# Designing a nanobody against an SRPBCC family protein

The target, an SRPBCC family protein from Chloroflexota (possibly one domain of it): MPYTVEVTKTFNYPYIDVYKSLYLSVEAMKGKILVHDPDNQRFEAQMDKKLYGKYLGDRSRLEISFDTESEEQTALLITAYPVNPIGQKLMFGARKGVIPRVLEALQTEMESRLEKE

The starting nanobody, numbered sequentially along its chain: QVQLVESGGGLVQAGGSLRLSCAASRRNSRTLYMAWFRQAPGKEREFVAKIYDIGDTTTYGDSVKGRFTISRDKGKNTVYLQMDSLKPEDTAVYYCAAVEIYGGSGGNRPKTYWGQGTQVTVSS

Backbone model:
Amino acid sequence: MPYTVEVTKTFNYPYIDVYKSLYLSVEAMKGKILVHDPDNQRFEAQMDKKLYGKYLGDRSRLEISFDTESEEQTALLITAYPVNPIGQKLMFGARKGVIPRVLEALQTEMESRLEKE
Amino acid sequence: QVQLVESGGGLVQAGGSLRLSCAASRRNSRTLYMAWFRQAPGKEREFVAKIYDIGDTTTYGDSVKGRFTISRDKGKNTVYLQMDSLKPEDTAVYYCAAVEIYGGSGGNRPKTYWGQGTQVTVSS
């Protein structure tokens, strides 16, 4: 069974603000940034098995691209899936509920930073 | 409207070192990265190095990897290019650039601001 989640999340802020918020939020969540390519509107990270010190389950890979057709609005196109410790996509045995919790926390982190900007 | 002022260029023997500086007149939240480019007589402007405004990520042109290091003093809006193991083919005018990103119809639009350049000459 595939565990891949594909979601779009929209922020009413310019691209560079959203990108920088994403970068800092992933760092605050103890994620490992794997692709940092704002020129080509690509971002990838491996999120930790813990969230704010609490064990969630498997590590998550986030693959993010951006829709920036407006000066004041940016959409994140997120593909997320569980991975084993060496970063290989899990096809079986992944724990439920991890990805939704990671994505919810990410949105909260980003919104908090964008509101302060 | 950012103004960039390069310094530190000069004449140096092959195998030597120089450190270039680029002072930016202001810090801008829309800055994506600062970079160094170079242009030798009769050649096109060539990418040398860049450093993103967010994170510690740096990128180098293939001809300078392992010999040049870009860095930034975050308290001073100053970017540096440390050039080691210099070769005659490194002779060029070195330009500092700041790339800012604007949103607009049709997506993001980069805007590049250039300094006036500083001459680096490497003698054999």

Every effect on binding described here, like every structure, comes from computation rather than experiment.

## CDR3 beside target Y15

What happens when N108S shortens a polar side chain in the nanobody's CDR3?

Prediction: Modelled binding is essentially unchanged. Asparagine rests against target Y15, whereas serine only grazes target Q41. Elsewhere, binder Y52 gains packing against target D39, and binder T57 leaves target H36. The asparagine seems to contribute little, and the starting design remains the current lead.

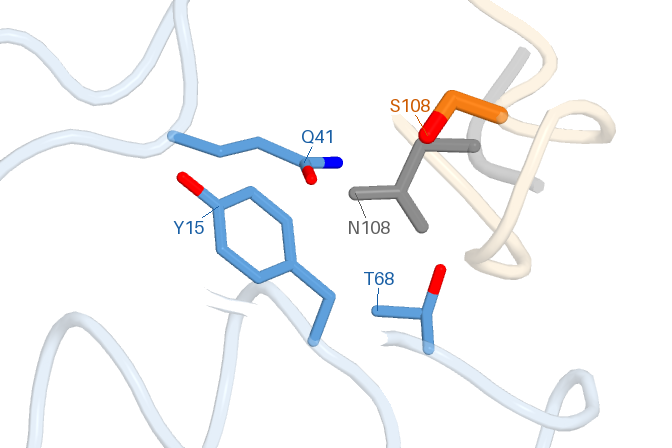
N108S near target Y15, Q41 and T68, with the old side chain gray, the new one orange and target residues blue. Dashes in these pictures mark polar contacts in a single prediction; only those that persist from model to model count as bonds in the text.

## CDR1 and CDR2 against target K20 to D39

How does a design fare with I54G/G107D, one mutation in CDR2 and one in CDR3?

Prediction: The modelled interaction gets much weaker. Binder I54 lies against the target helix at K20, Y23 and L24, while binder G107 just brushes target T68. The variant cannot be placed reliably. Removing a hydrophobic side chain from the helix is a plausible cause, but the new aspartate may share the blame.

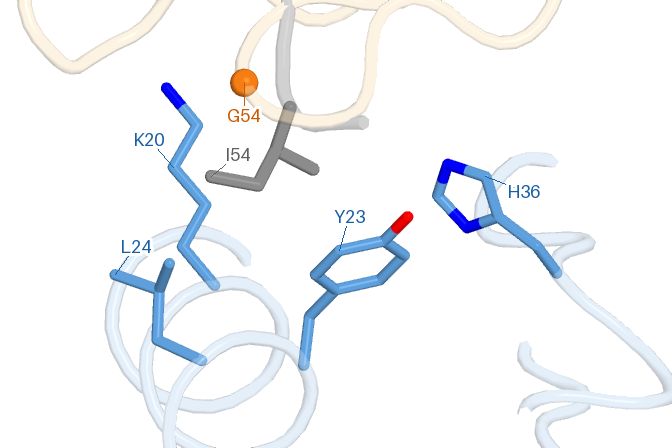
I54G, laid onto the earlier design's pose, with target K20, Y23, L24 and H36.

What if a lysine enters CDR1 alongside the serine at 108, as L32K/N108S?

Prediction: The pair is expected to hurt. Binder L32 contacts target P38 and binder N108 contacts target Y15, but no dependable arrangement emerges once both change. Since N108S alone makes little difference, suspicion falls on L32K. A charged side chain is probably a poorer partner than leucine for proline's nonpolar ring.

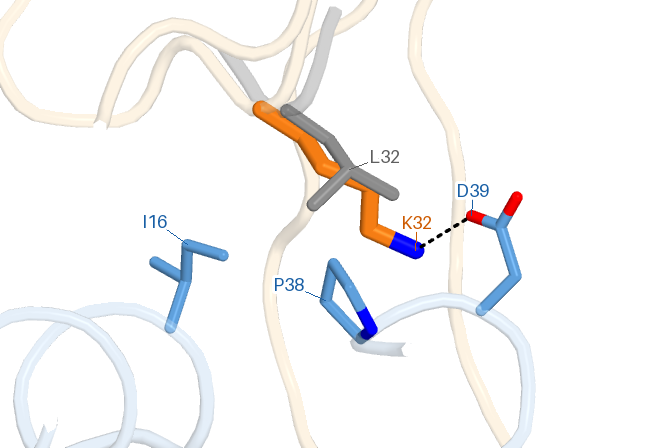
L32K beside target I16, P38 and D39.

Suppose position 32 gains a ring and position 52 gives one up: what does L32F/Y52Q do?

Prediction: Computed binding is reduced, and the variant's position is uncertain. In the current lead, L32 and Y52 both meet target P38, and Y52 also touches target H36 and hydrogen-bonds to target D39. Phenylalanine might crowd the site, or glutamine might cover it less well than tyrosine. This design cannot separate the two.

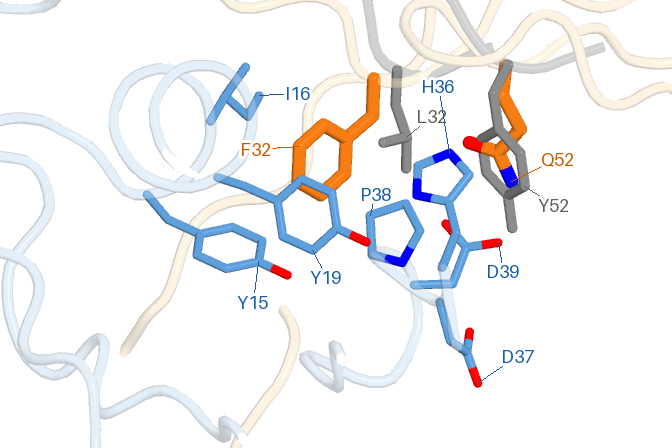
L32F/Y52Q with target Y15, I16, Y19 and H36 through D39.

With the acidic target D39 nearby, what would you expect from Y52K?

Prediction: The modelled interface deteriorates sharply. The tyrosine ring that meets target H36 and P38 is gone, along with its hydrogen bond to D39, and no trustworthy pose shows what lysine does instead. Binder K50 already forms a salt bridge with D39, so another positive charge may offer little in exchange for the ring.

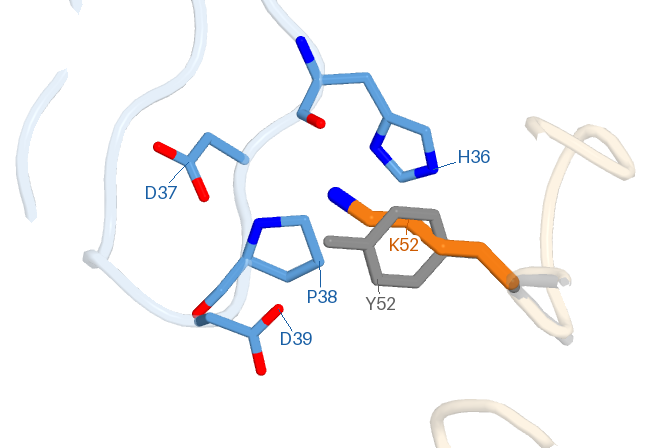
Y52K, superimposed on the earlier design's pose, with target H36, D37, P38 and D39.

## Positions 108 and 109 in CDR3

What does N108I, a swap from polar to hydrophobic, do to the starting design?

Prediction: Computed binding is improved. Isoleucine keeps the contact with target Y15 and extends to target Q41. Binder G103 also gains a backbone-to-backbone hydrogen bond with target E71, although binder Y52 and T57 lose their packing against target H36. A nonpolar side chain seems to cover this patch better than asparagine or serine. The N108I design becomes the current lead.

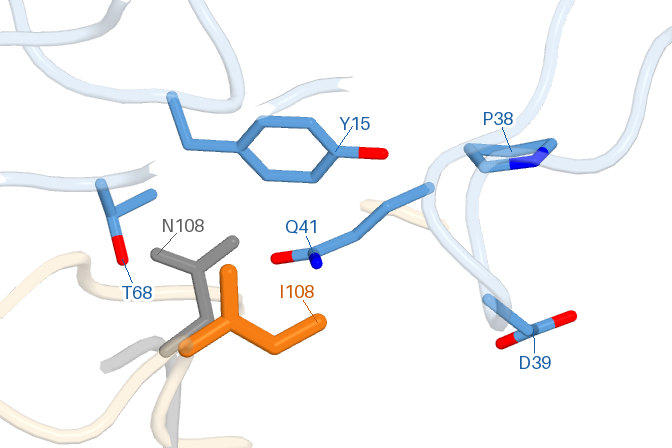
N108I among target Y15, P38, D39, Q41 and T68.

Next door, does it matter if R109K exchanges one positive side chain for another?

Prediction: The mutation is predicted to be harmless. Binder R109 forms a salt bridge with target E71, while lysine finds no lasting partner on the target. That bridge appears to be worth little, as is common for charge pairs exposed to water. The current lead keeps its arginine.

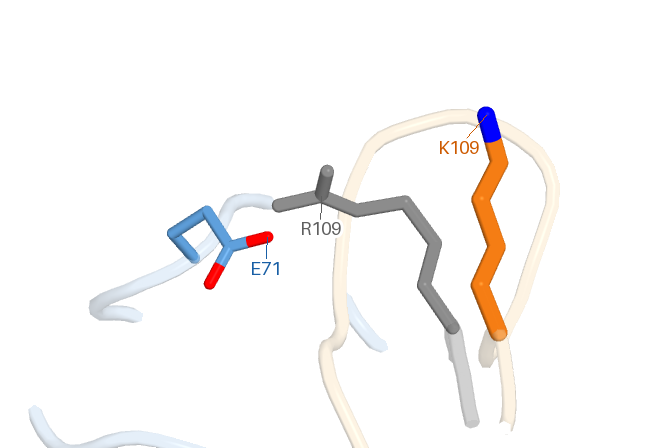
R109K and target E71.

And if R109L removes the charge altogether?

Prediction: Modelled binding stays about the same. Leucine likewise gives up the salt bridge to target E71 without making a consistent contact of its own. Together, these designs suggest that a contact can be visible in a model and still be dispensable. R109L is not carried forward.

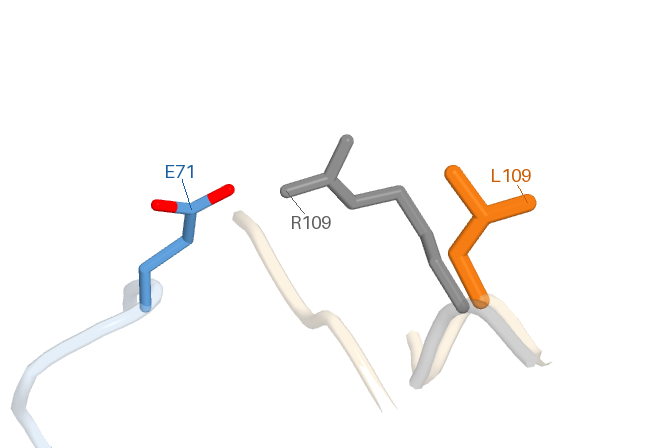
R109L and target E71.

## The CDR1 and CDR3 loops

What follows from changing neighbouring CDR1 residues with L32H/Y33K?

Prediction: The pair is expected to hurt badly. In the current lead, L32 sits against target I16 and P38, and Y33 only skims target D39. The variant has no well-defined placement. Histidine may be too polar for the patch that leucine covers, but either mutation could be responsible.

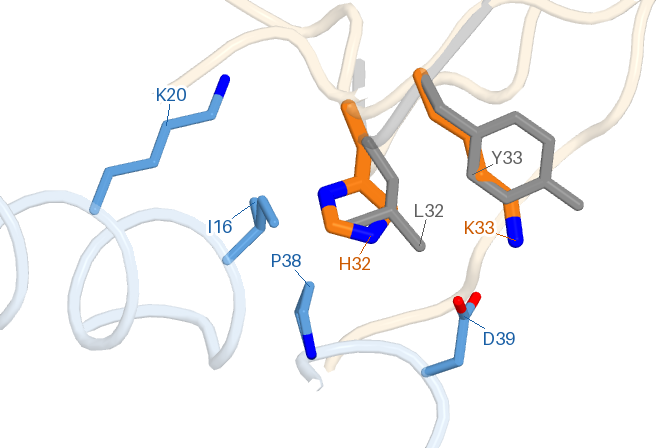
L32H/Y33K, laid onto the earlier design's pose, with target I16, K20, P38 and D39.

How about an aromatic residue in each loop, T31W/I108F?

Prediction: The modelled interaction gets much stronger. Binder W31 keeps the backbone hydrogen bond that threonine makes to target K20. Binder F108 retains target Y15 and Q41 and reaches farther, to F66, D67 and T68. Binder S105 gains a backbone-to-backbone hydrogen bond with target E69, while binder R30 loses its packing against target I16. The contacts point toward the broad phenylalanine ring, but neither mutation is tested alone, so the credit belongs to the pair. Both enter the current lead.

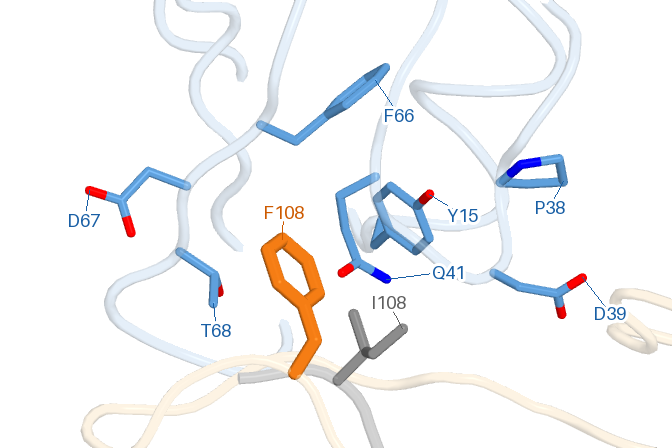
I108F with target Y15, Q41, F66, D67 and T68.

Binder G103 faces an acidic target loop, so what does G103R do?

Prediction: Computed binding is greatly reduced. Arginine leans on target T68, but glycine's backbone hydrogen bond with target E71 disappears. So do the backbone bonds from binder G104 to target T68 and from binder S105 to target E69. Close backbone pairing seems to matter more here than complementary charge.

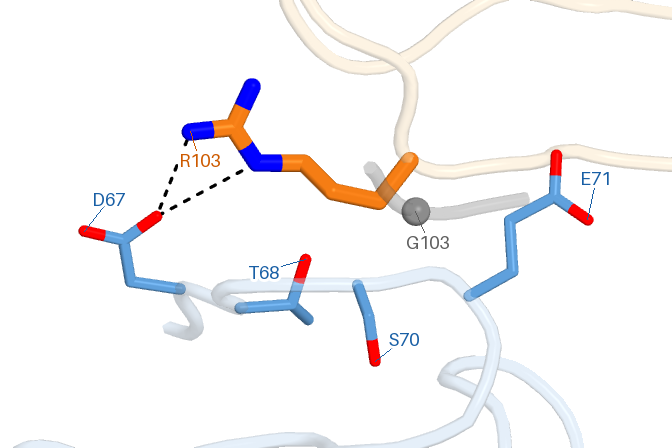
G103R beside target D67, T68, S70 and E71.

Back in CDR1, what is the effect of Y33K by itself?

Prediction: It is predicted to be very harmful. Binder Y33 makes only glancing contact with target D39, and the lysine variant cannot be positioned with confidence, so the contacts do not explain a loss this large. The tyrosine may support the nanobody's own loops. Y33K could therefore account for the earlier L32H/Y33K result, leaving the effect of histidine unknown.

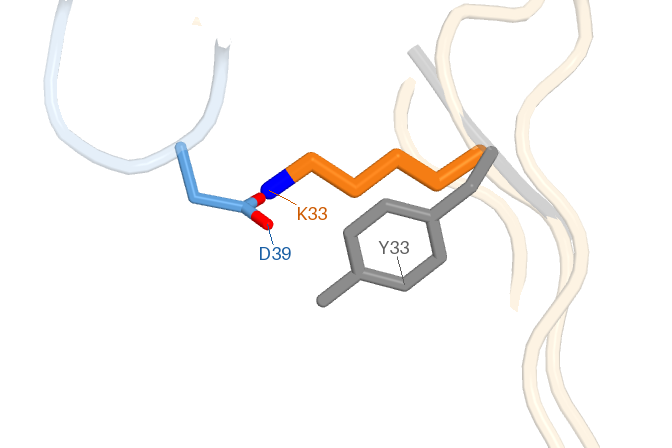
Y33K, superimposed on the earlier design's pose, with target D39.

What if position 103 takes a short, negative side chain, as G103D?

Prediction: The modelled interface deteriorates markedly. Aspartate preserves the backbone bond with target E71 and even packs against and hydrogen-bonds to target T68. Yet binder G104 and S105 lose their backbone bonds to target T68 and E69, and binder F108 slips off target F66. With both charges faring poorly, glycine's small size or flexibility is the likely requirement, and G103 stays.

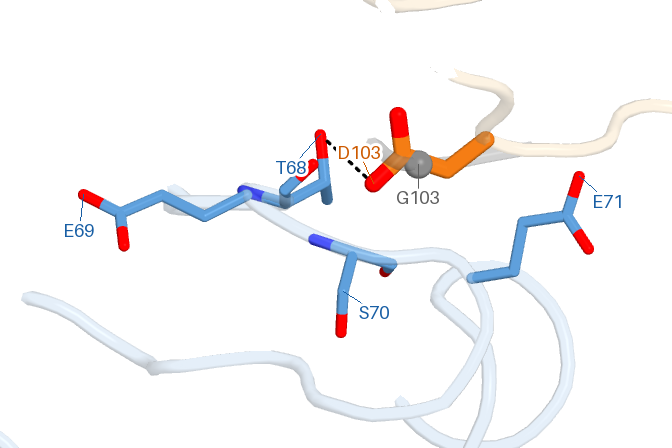
G103D beside target T68, E69, S70 and E71.

What comes of trimming a CDR1 side chain by one carbon with L32V?

Prediction: The mutation is expected to help. Leucine in the current lead contacts target P38 and D39, whereas valine contacts target I16 and P38. A compact hydrophobic residue may fit more neatly between these nonpolar partners, though leucine also reaches I16 in an earlier lead, so that contact alone is an incomplete explanation. L32V joins the current lead.

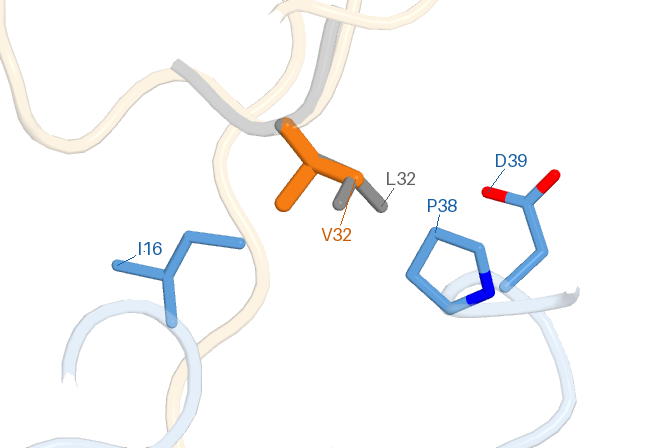
L32V with target I16, P38 and D39.

How does the interface respond when F108E replaces a ring with a carboxylate?

Prediction: The modelled interaction becomes far weaker. Phenylalanine spans target Y15, Q41, F66, D67 and T68, while glutamate holds on to none of them. The backbone bond between binder S105 and target E69 also goes. Lost packing is the probable cause, perhaps compounded by repulsion from target D67. The current lead keeps F108.

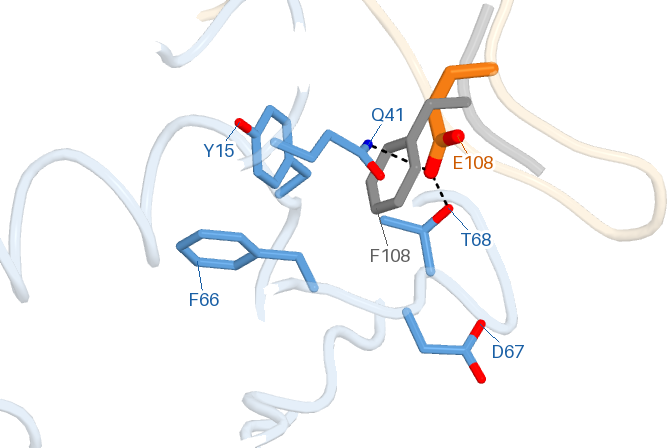
F108E among target Y15, Q41, F66, D67 and T68.

## The whole interface

The best design overall carries T31W/L32V/N108F. Its predicted binding is greatly improved over the start, and its interface is modelled with confidence.

Its sequence: QVQLVESGGGLVQAGGSLRLSCAASRRNSRWVYMAWFRQAPGKEREFVAKIYDIGDTTTYGDSVKGRFTISRDKGKNTVYLQMDSLKPEDTAVYYCAAVEIYGGSGGFRPKTYWGQGTQVTVSS

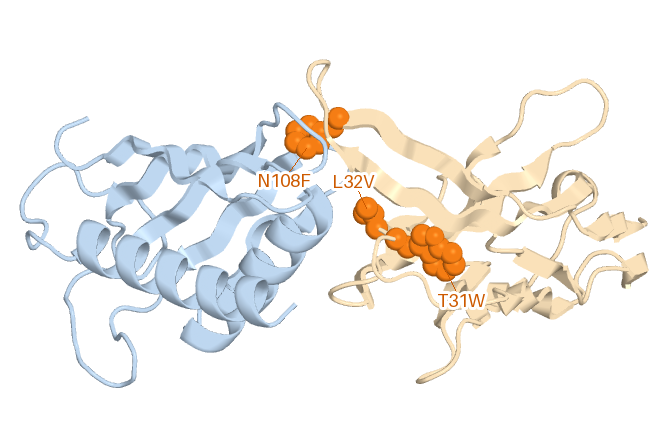
The final complex, with the target pale blue, the binder pale orange and the side chains that differ from the start as orange spheres.

So what does this target want from a binder? In CDR3, the predictions favor a large hydrophobic side chain at 108, with phenylalanine covering target Y15, Q41 and F66 through T68 while binder I101 also meets Y15. They favor glycine at 103, where the binder's G103 and S105 pair backbone to backbone with target E71 and E69. Position 109 tolerates lysine or leucine.

In CDR1 and CDR2, they favor a compact nonpolar residue at 32 against target I16 and P38, and tyrosines at 33 and 52 beside target D39. The best design also keeps I54 against the target helix and carries W31, though neither position is tested alone. Its salt bridges, from binder R30, K50 and D53 to target D17, D39 and K20 respectively, are not probed by any mutation.

The predictions argue against lysine at 33, 52 and probably 32, arginine or aspartate at 103, and glutamate at 108. Although this surface is rich in acidic residues, they favor fitted nonpolar packing and backbone hydrogen bonds over added positive charge.